User: The target is a glyoxalase family protein from Pediococcus: MNIREIDHITLTVADVARSERFYHEVFDMPILTDAPYPGVRAGKQRIYFTTKETQPAIAPAQPTSGSIALSLVAKNPMNEIVNHLKSYFVEIVDEPKQRQGTHGKVQSLLIKDPDGNVVEVANY

The starting design is an 85-residue minibinder: SAKKYIEQMLSMHRDAKEKNFTPDDAGVRIRVYVDANFAGNYKKMPPDVVRAVDLYFDVAKSSDGEFQKKVDESIKIVEKLLKKQ

Predicted complex (target, then binder):
Amino acid sequence: MNIREIDHITLTVADVARSERFYHEVFDMPILTDAPYPGVRAGKQRIYFTTKETQPAIAPAQPTSGSIALSLVAKNPMNEIVNHLKSYFVEIVDEPKQRQGTHGKVQSLLIKDPDGNVVEVANY
Amino acid sequence: SAKKYIEQMLSMHRDAKEKNFTPDDAGVRIRVYVDANFAGNYKKMPPDVVRAVDLYFDVAKSSDGEFQKKVDESIKIVEKLLKKQ
Repeated sequence: MNIREIDHITLTVADVARSERFYHEVFDMPILTDAPYPGVRAGKQRIYFTTKETQPAIAPAQPTSGSIALSLVAKNPMNEIVNHLKSYFVEIVDEPKQRQGTHGKVQSLLIKDPDGNVVEVANY
Repeated sequence: SAKKYIEQMLSMHRDAKEKNFTPDDAGVRIRVYVDANFAGNYKKMPPDVVRAVDLYFDVAKSSDGEFQKKVDESIKIVEKLLKKQ
């Protein structure tokens, strides 16, 4: 077995349109078209959104909103990331600092999305 | 506190004026703000916060030709609300 990459992830959310609007506006992620599920494009990957009511026949054992943490890598320098988040009045719950990323040290901050998921925004 | 949210609403109105938003731009911005800060439900906040948010929704519903005039009027009201805090 030789796994190359994560293809997509699926988030359980309270409101799909709310999540699409947040990720589209705050992270400039295009809303998916011609995809099997609603969601956004995150670089080469996809983030799908489902609700407790719209789960597929084979679903996670506990489809729970607000239960995940994820890290997003931005090409923008940290000052641009901060200014953009402030322009949407998204609270920075942990201030920019050096953290350990998958590929080495990063500058990153933490926010929460509308369901309370923790989102790190990182720049190498 | 109520003061924090009213200050943010004043900043949002000033941004709409200074950056020459359209009503549609404002509509997207207020929905993202409400989602991010109140999980979509601002009506449980103090009355002055609710009023400041409703004023922005009202400018977002205006016609293109009246938008900037309504933003100017709304700024004056939100400034008075902030002084009460």

Where do they meet?

Advisor: The site includes the target's helical residues R18, R21, F22, E25, S87 and Y88, and loop residues F89 and P114. The binder's first helix lies against target F89, while its second spans the site. Every structure and outcome here is a computational prediction, with nothing measured. Each trial alters the best binder so far, called the parent sequence, and is compared with it.

User: What does R31->N do?

Advisor: Binder R31, in the second helix, rests against target R21, bringing like charges together. Computed binding is essentially unchanged, so the parent sequence stays. N31 still touches that arginine, which suggests the repulsion costs little.

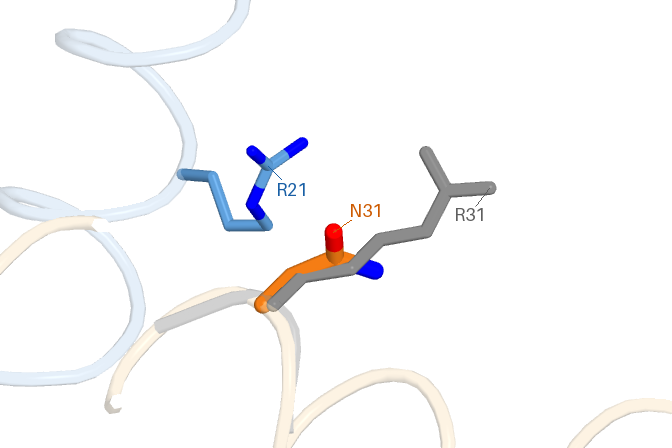
R31->N beside target R21, with the old side chain gray, the new one orange and target residues blue. Each close-up shows one of several predicted models, with close polar atoms joined by dashes; the discussion ignores those that don't recur across predictions.

User: And Y33->E?

Advisor: Binder Y33, also in the second helix, leans on target F89. The variant scores below the parent sequence. It has no reliable predicted placement, but a charged carboxylate is probably a poor partner for a phenyl ring.

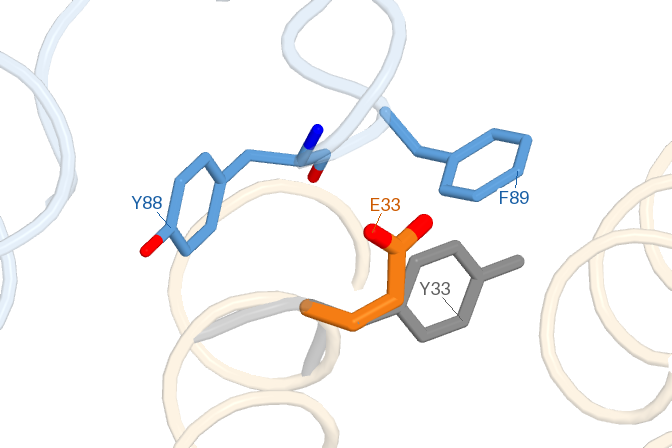
Y33->E, overlaid on the parent's pose, with target Y88 and F89.

User: How does D35->E fare?

Advisor: Binder D35, in the second helix, forms a salt bridge with target R21 and touches target R18 and P114. Computed binding goes down, and the docking becomes uncertain. Since glutamate keeps the charge, side-chain length may matter here.

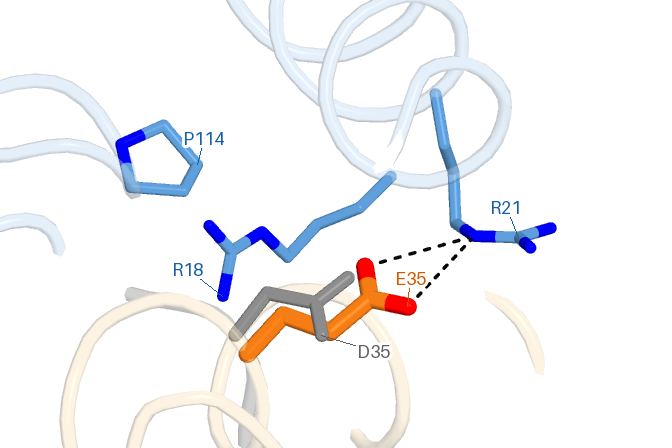
D35->E with target R18, R21 and P114.

User: What about R31->Y together with R51->E?

Advisor: Binder R31 touches target R21, while binder R51, in the third helix, has no consistent target contact. The pair is computed to be unfavorable. No dependable complex emerges, and either substitution could be responsible.

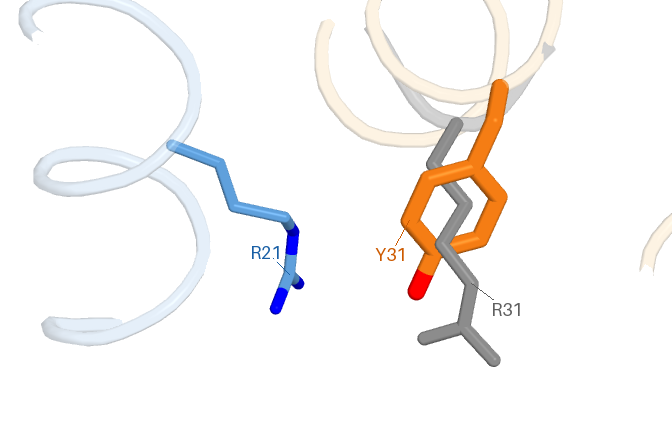
R31->Y beside target R21.

User: What happens with N37->Y?

Advisor: Binder N37, in the second helix, hydrogen-bonds to the backbone of target F89. The variant scores about level with the parent sequence and is not kept. Tyrosine preserves that bond. Binder V28 and R29 gain contacts with target Y88 and S87, respectively, while binder Q8 and Y33 lose target F89, so the changes may cancel.

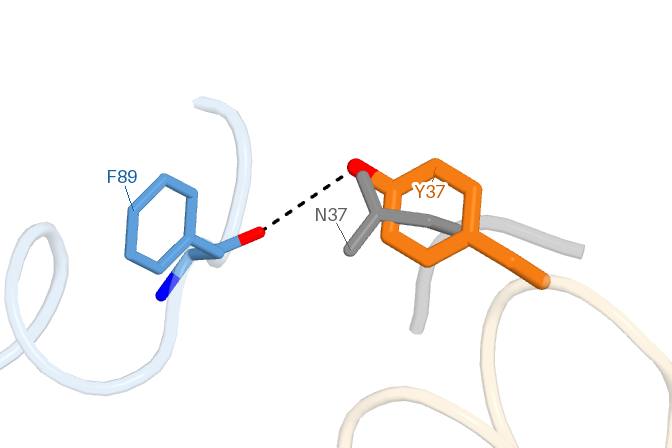
N37->Y beside target F89.

User: And Y33->I?

Advisor: This replaces the binder's ring against target F89 with a branched aliphatic group. Computed binding goes down. The binder's position is unresolved, but the result suggests that hydrophobicity alone cannot replace tyrosine's broad, flat surface.

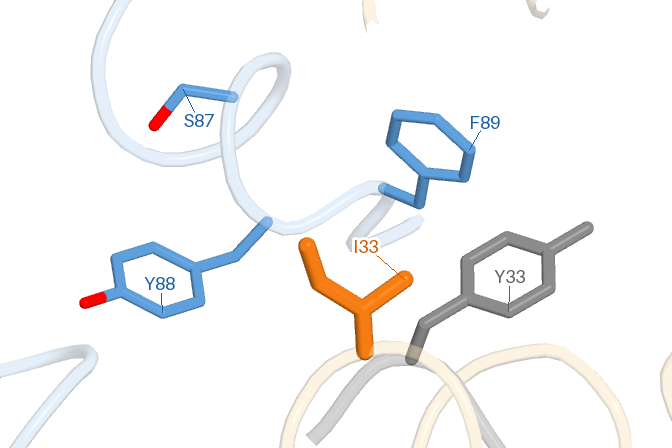
Y33->I with target S87, Y88 and F89.

User: What does D35->S do?

Advisor: It removes the binder carboxylate that pairs with target R21. The substitution is computed to be unfavorable, with no trustworthy geometry. Serine is small and polar, but its hydroxyl probably cannot stand in for the salt bridge.

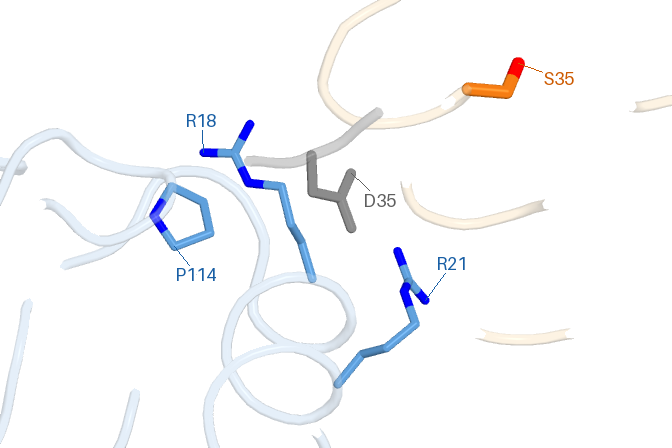
D35->S, overlaid on the parent's pose, with target R18, R21 and P114.

User: And D35->L?

Advisor: Leucine replaces the same aspartate beside target R18, R21 and P114. This scores below the parent sequence and leaves the placement unclear. Taken with glutamate and serine, it suggests the position needs both a negative charge and a short reach.

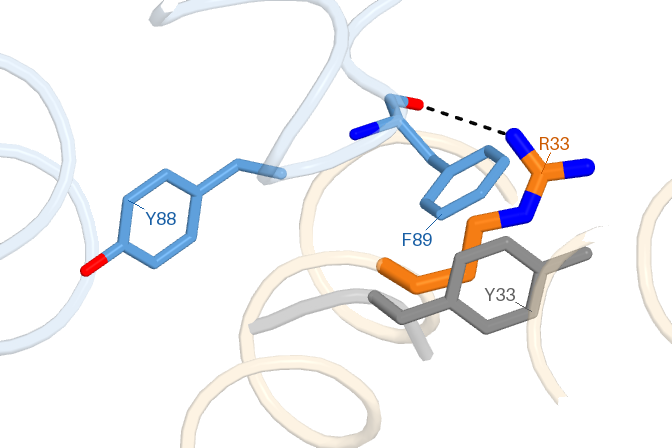
D35->L, overlaid on the parent's pose, with target R18, R21 and P114.

User: How does Y33->R compare?

Advisor: The binder tyrosine touching target F89 becomes long and positively charged. Computed binding goes down, and the new contacts cannot be assigned. Arginine can stack on rings, yet all three replacements do worse, pointing to a preference for an aromatic side chain.

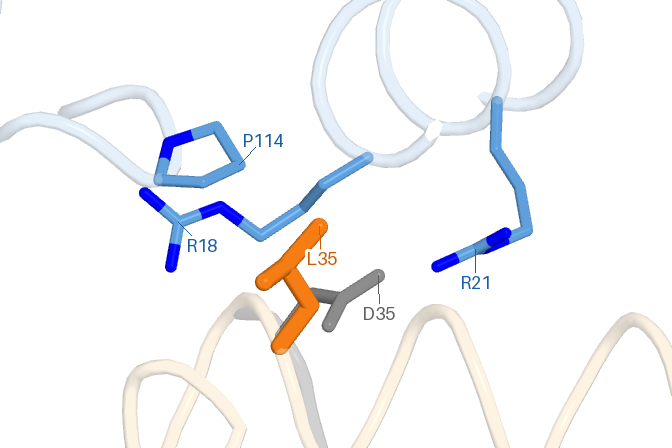
Y33->R with target Y88 and F89.

User: What about Q8->F?

Advisor: Binder Q8, in the first helix, lies against target F89. The variant scores below the parent sequence. No settled arrangement shows the two rings pairing; perhaps phenylalanine is too bulky or rigid here.

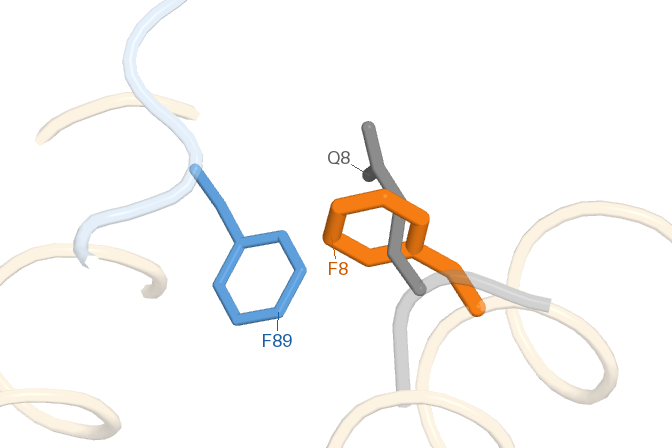
Q8->F beside target F89.

User: What comes of R29->D?

Advisor: Binder R29, in the second helix, hydrogen-bonds to the backbone of target S87 and rests on target Y88. Reversing its charge is computed to be unfavorable. The complex is poorly defined, but aspartate plausibly lacks the reach and hydrogen-bond donors for that role.

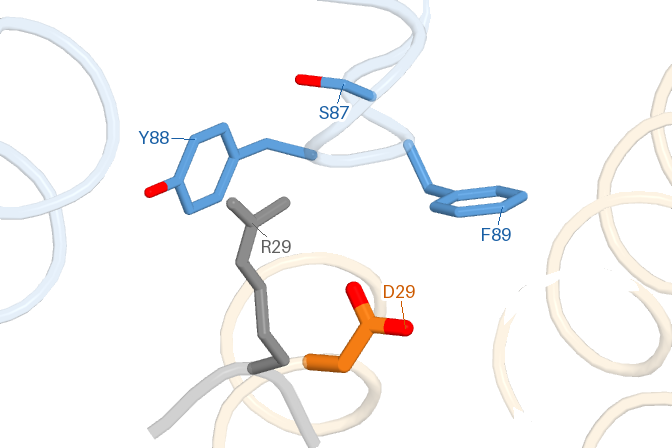
R29->D with target S87, Y88 and F89.

User: And Q8->K?

Advisor: The binder's neutral glutamine against target F89 gives way to a positive side chain. Computed binding goes down, without a credible docking. Charge beside the ring may be costly, and neither replacement matches glutamine.

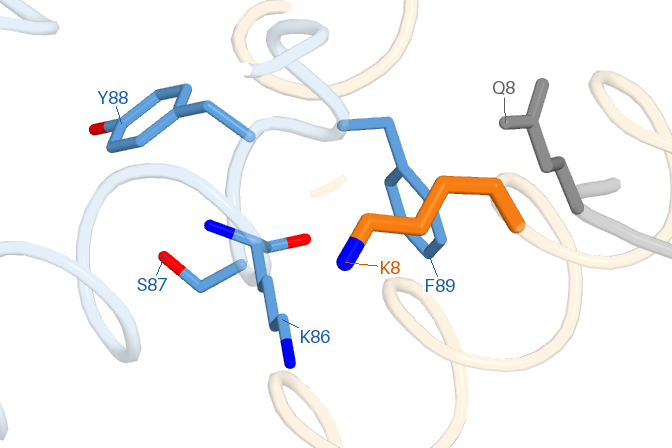
Q8->K, overlaid on the parent's pose, with target K86, S87, Y88 and F89.

User: What if R31->N is combined with A36->M?

Advisor: Binder R31 contacts target R21, and binder A36, in the second helix, just grazes target F22 and V90. Computed binding holds roughly steady, so neither substitution is kept. Binder M36 reaches target F22, D113 and P114, and binder V28 and R29 gain contacts with target Y88 and S87. However, binder N31 only brushes target R21, binder V32 loses it, and binder Q8 and Y33 leave target F89. The gains and losses may offset each other.

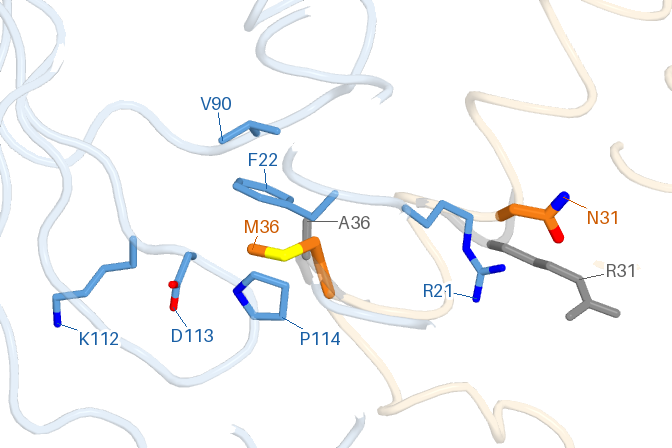
A36->M and R31->N with target R21, F22, V90, K112, D113 and P114.

User: What does V28->S do?

Advisor: Binder V28, in the second helix, sits against target E25. Computed binding goes up, and this becomes the parent sequence. The serine hydrogen-bonds to target E25 and Y88 and nestles against the latter, so a hydroxyl seems to suit this polar spot better than valine's methyl groups.

Nearby, binder R31 gains a salt bridge with target E25, and binder R29 trades its bond to the target backbone for hydrogen bonds with target S87 and Y88. Binder V32 loses target R21, and binder N37 loses its bond to target F89.

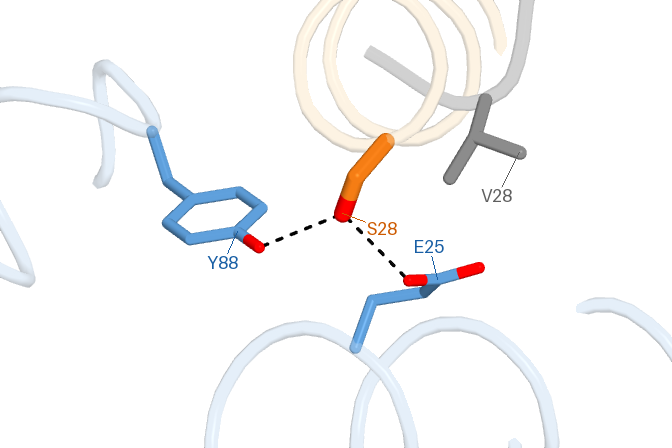
V28->S with target E25 and Y88.

User: How about M12->S?

Advisor: Binder M12, in the first helix, presses against target F89. The variant scores far below the new parent sequence. Its placement is unreliable, but shrinking methionine to serine probably strips hydrophobic cover from the ring.

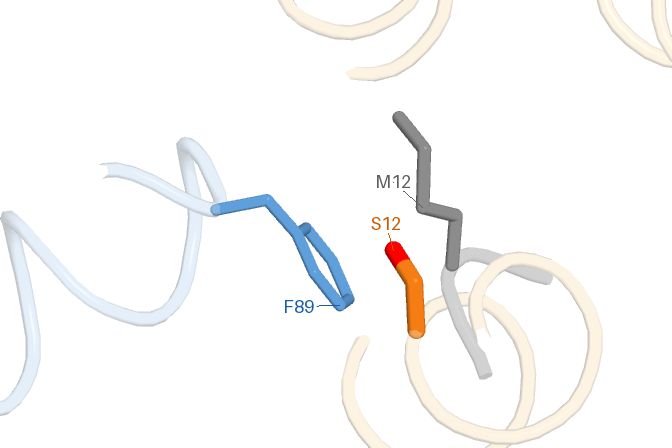
M12->S, overlaid on the parent's pose, with target F89.

User: And D15->L with R29->Q?

Advisor: Binder D15, in the first helix, makes only glancing contact with target S87, while binder R29 touches and hydrogen-bonds to target S87 and Y88. Together the substitutions are computed to be unfavorable, and no clear binding mode remains. Losing arginine's contacts is a plausible cause, though this trial does not isolate it.

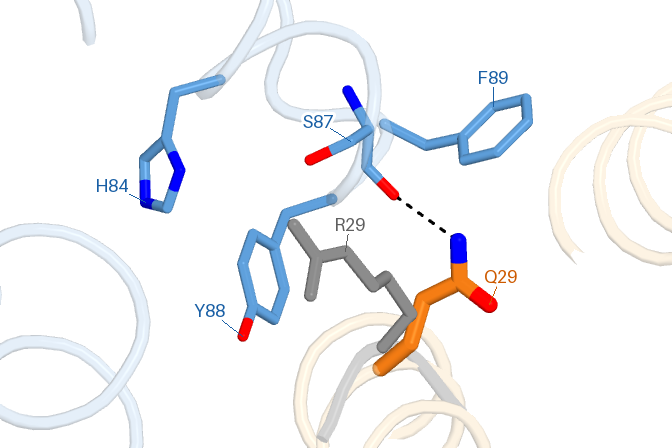
R29->Q with target H84, S87, Y88 and F89.

User: What does A36->M do by itself?

Advisor: In the current parent sequence, binder A36 has no persistent target contact. Computed binding goes up sharply, and the substitution is carried forward. Methionine settles against target F22, D113 and P114, probably filling space that alanine leaves empty.

It makes the same contacts in the earlier paired trial without a net gain. Here the binder has S28 and retains R31, and no other contacts are lost, so the benefit appears to depend on its neighbours.

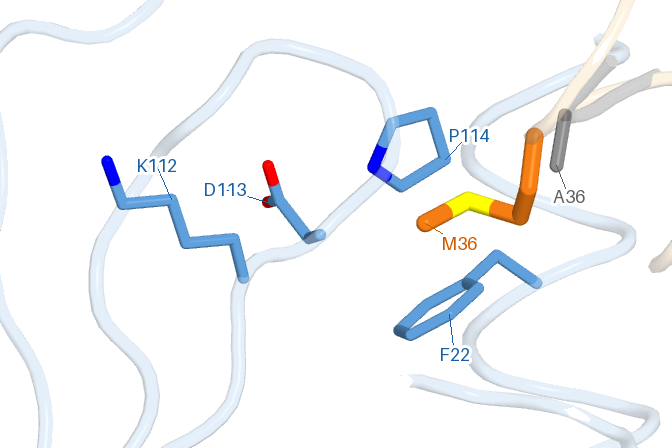
A36->M with target F22, K112, D113 and P114.

User: What about K19->H with R29->F?

Advisor: Binder K19, in the first helix, skims target N83 and S87. Binder R29 hydrogen-bonds to target S87 and Y88 and lies against the tyrosine. The pair scores far below the parent sequence and cannot be placed with confidence. Phenylalanine's inability to supply those bonds may explain this, although the histidine could contribute.

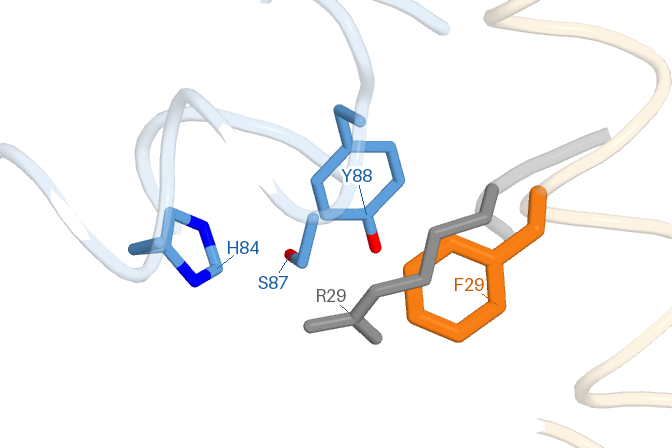
R29->F with target H84, S87 and Y88.

User: And S11->Q with M45->E?

Advisor: Binder S11, in the first helix, touches target F89, while binder M45, in a loop, has no lasting target contact. This variant scores above the parent sequence, and both substitutions are kept. Binder Q11 still touches the ring, and binder E45 gains no stable partner, so the contacts do not explain the gain or show which substitution provides it.

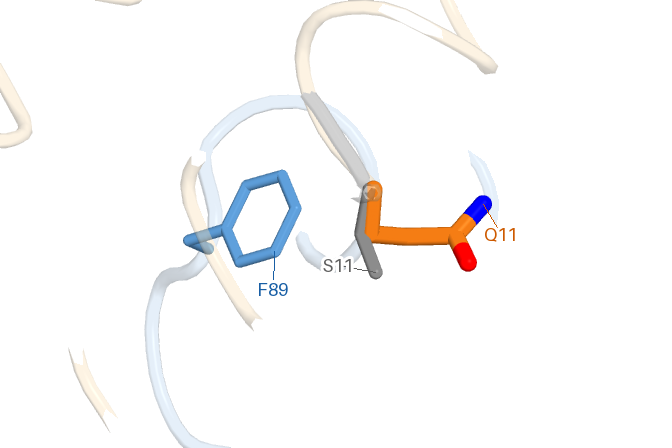
S11->Q beside target F89.

User: Which design is best overall, and what does this target want from a binder?

Advisor: The best carries S11->Q, V28->S, A36->M and M45->E. It scores far above the starting design and has a confidently predicted interface.

Its sequence is: SAKKYIEQMLQMHRDAKEKNFTPDDAGSRIRVYVDMNFAGNYKKEPPDVVRAVDLYFDVAKSSDGEFQKKVDESIKIVEKLLKKQ

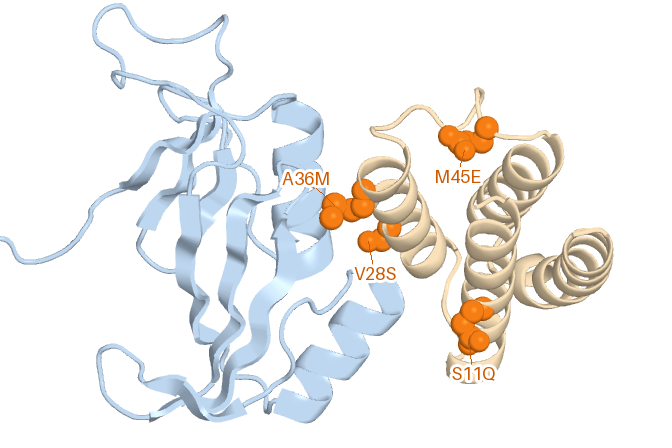
The whole final complex, with the target pale blue, the binder pale orange and side chains that differ from the start as orange spheres.

The predictions favor surrounding target F89 with uncharged binder side chains: glutamine at 8, a sizeable hydrophobic methionine at 12 and an aromatic tyrosine at 33. Glutamine at 11 joins them, though it is tested only alongside binder E45.

Along the binder's second helix, they favor a small hydroxyl at 28 for target E25 and Y88, arginine at 29 for target S87 and Y88, and a short acid at 35 for target R21. Binder R31 pairs with target E25, and binder V32 lies against target E25, V26 and Y88. In that setting, a flexible hydrophobic methionine at 36, reaching target F22, D113 and P114, gives the largest computed gain.

On the binder, the predictions argue against charged or aliphatic replacements for Y33, phenylalanine or lysine at 8, serine at 12, reversing the charge of R29, and lengthening or neutralizing D35.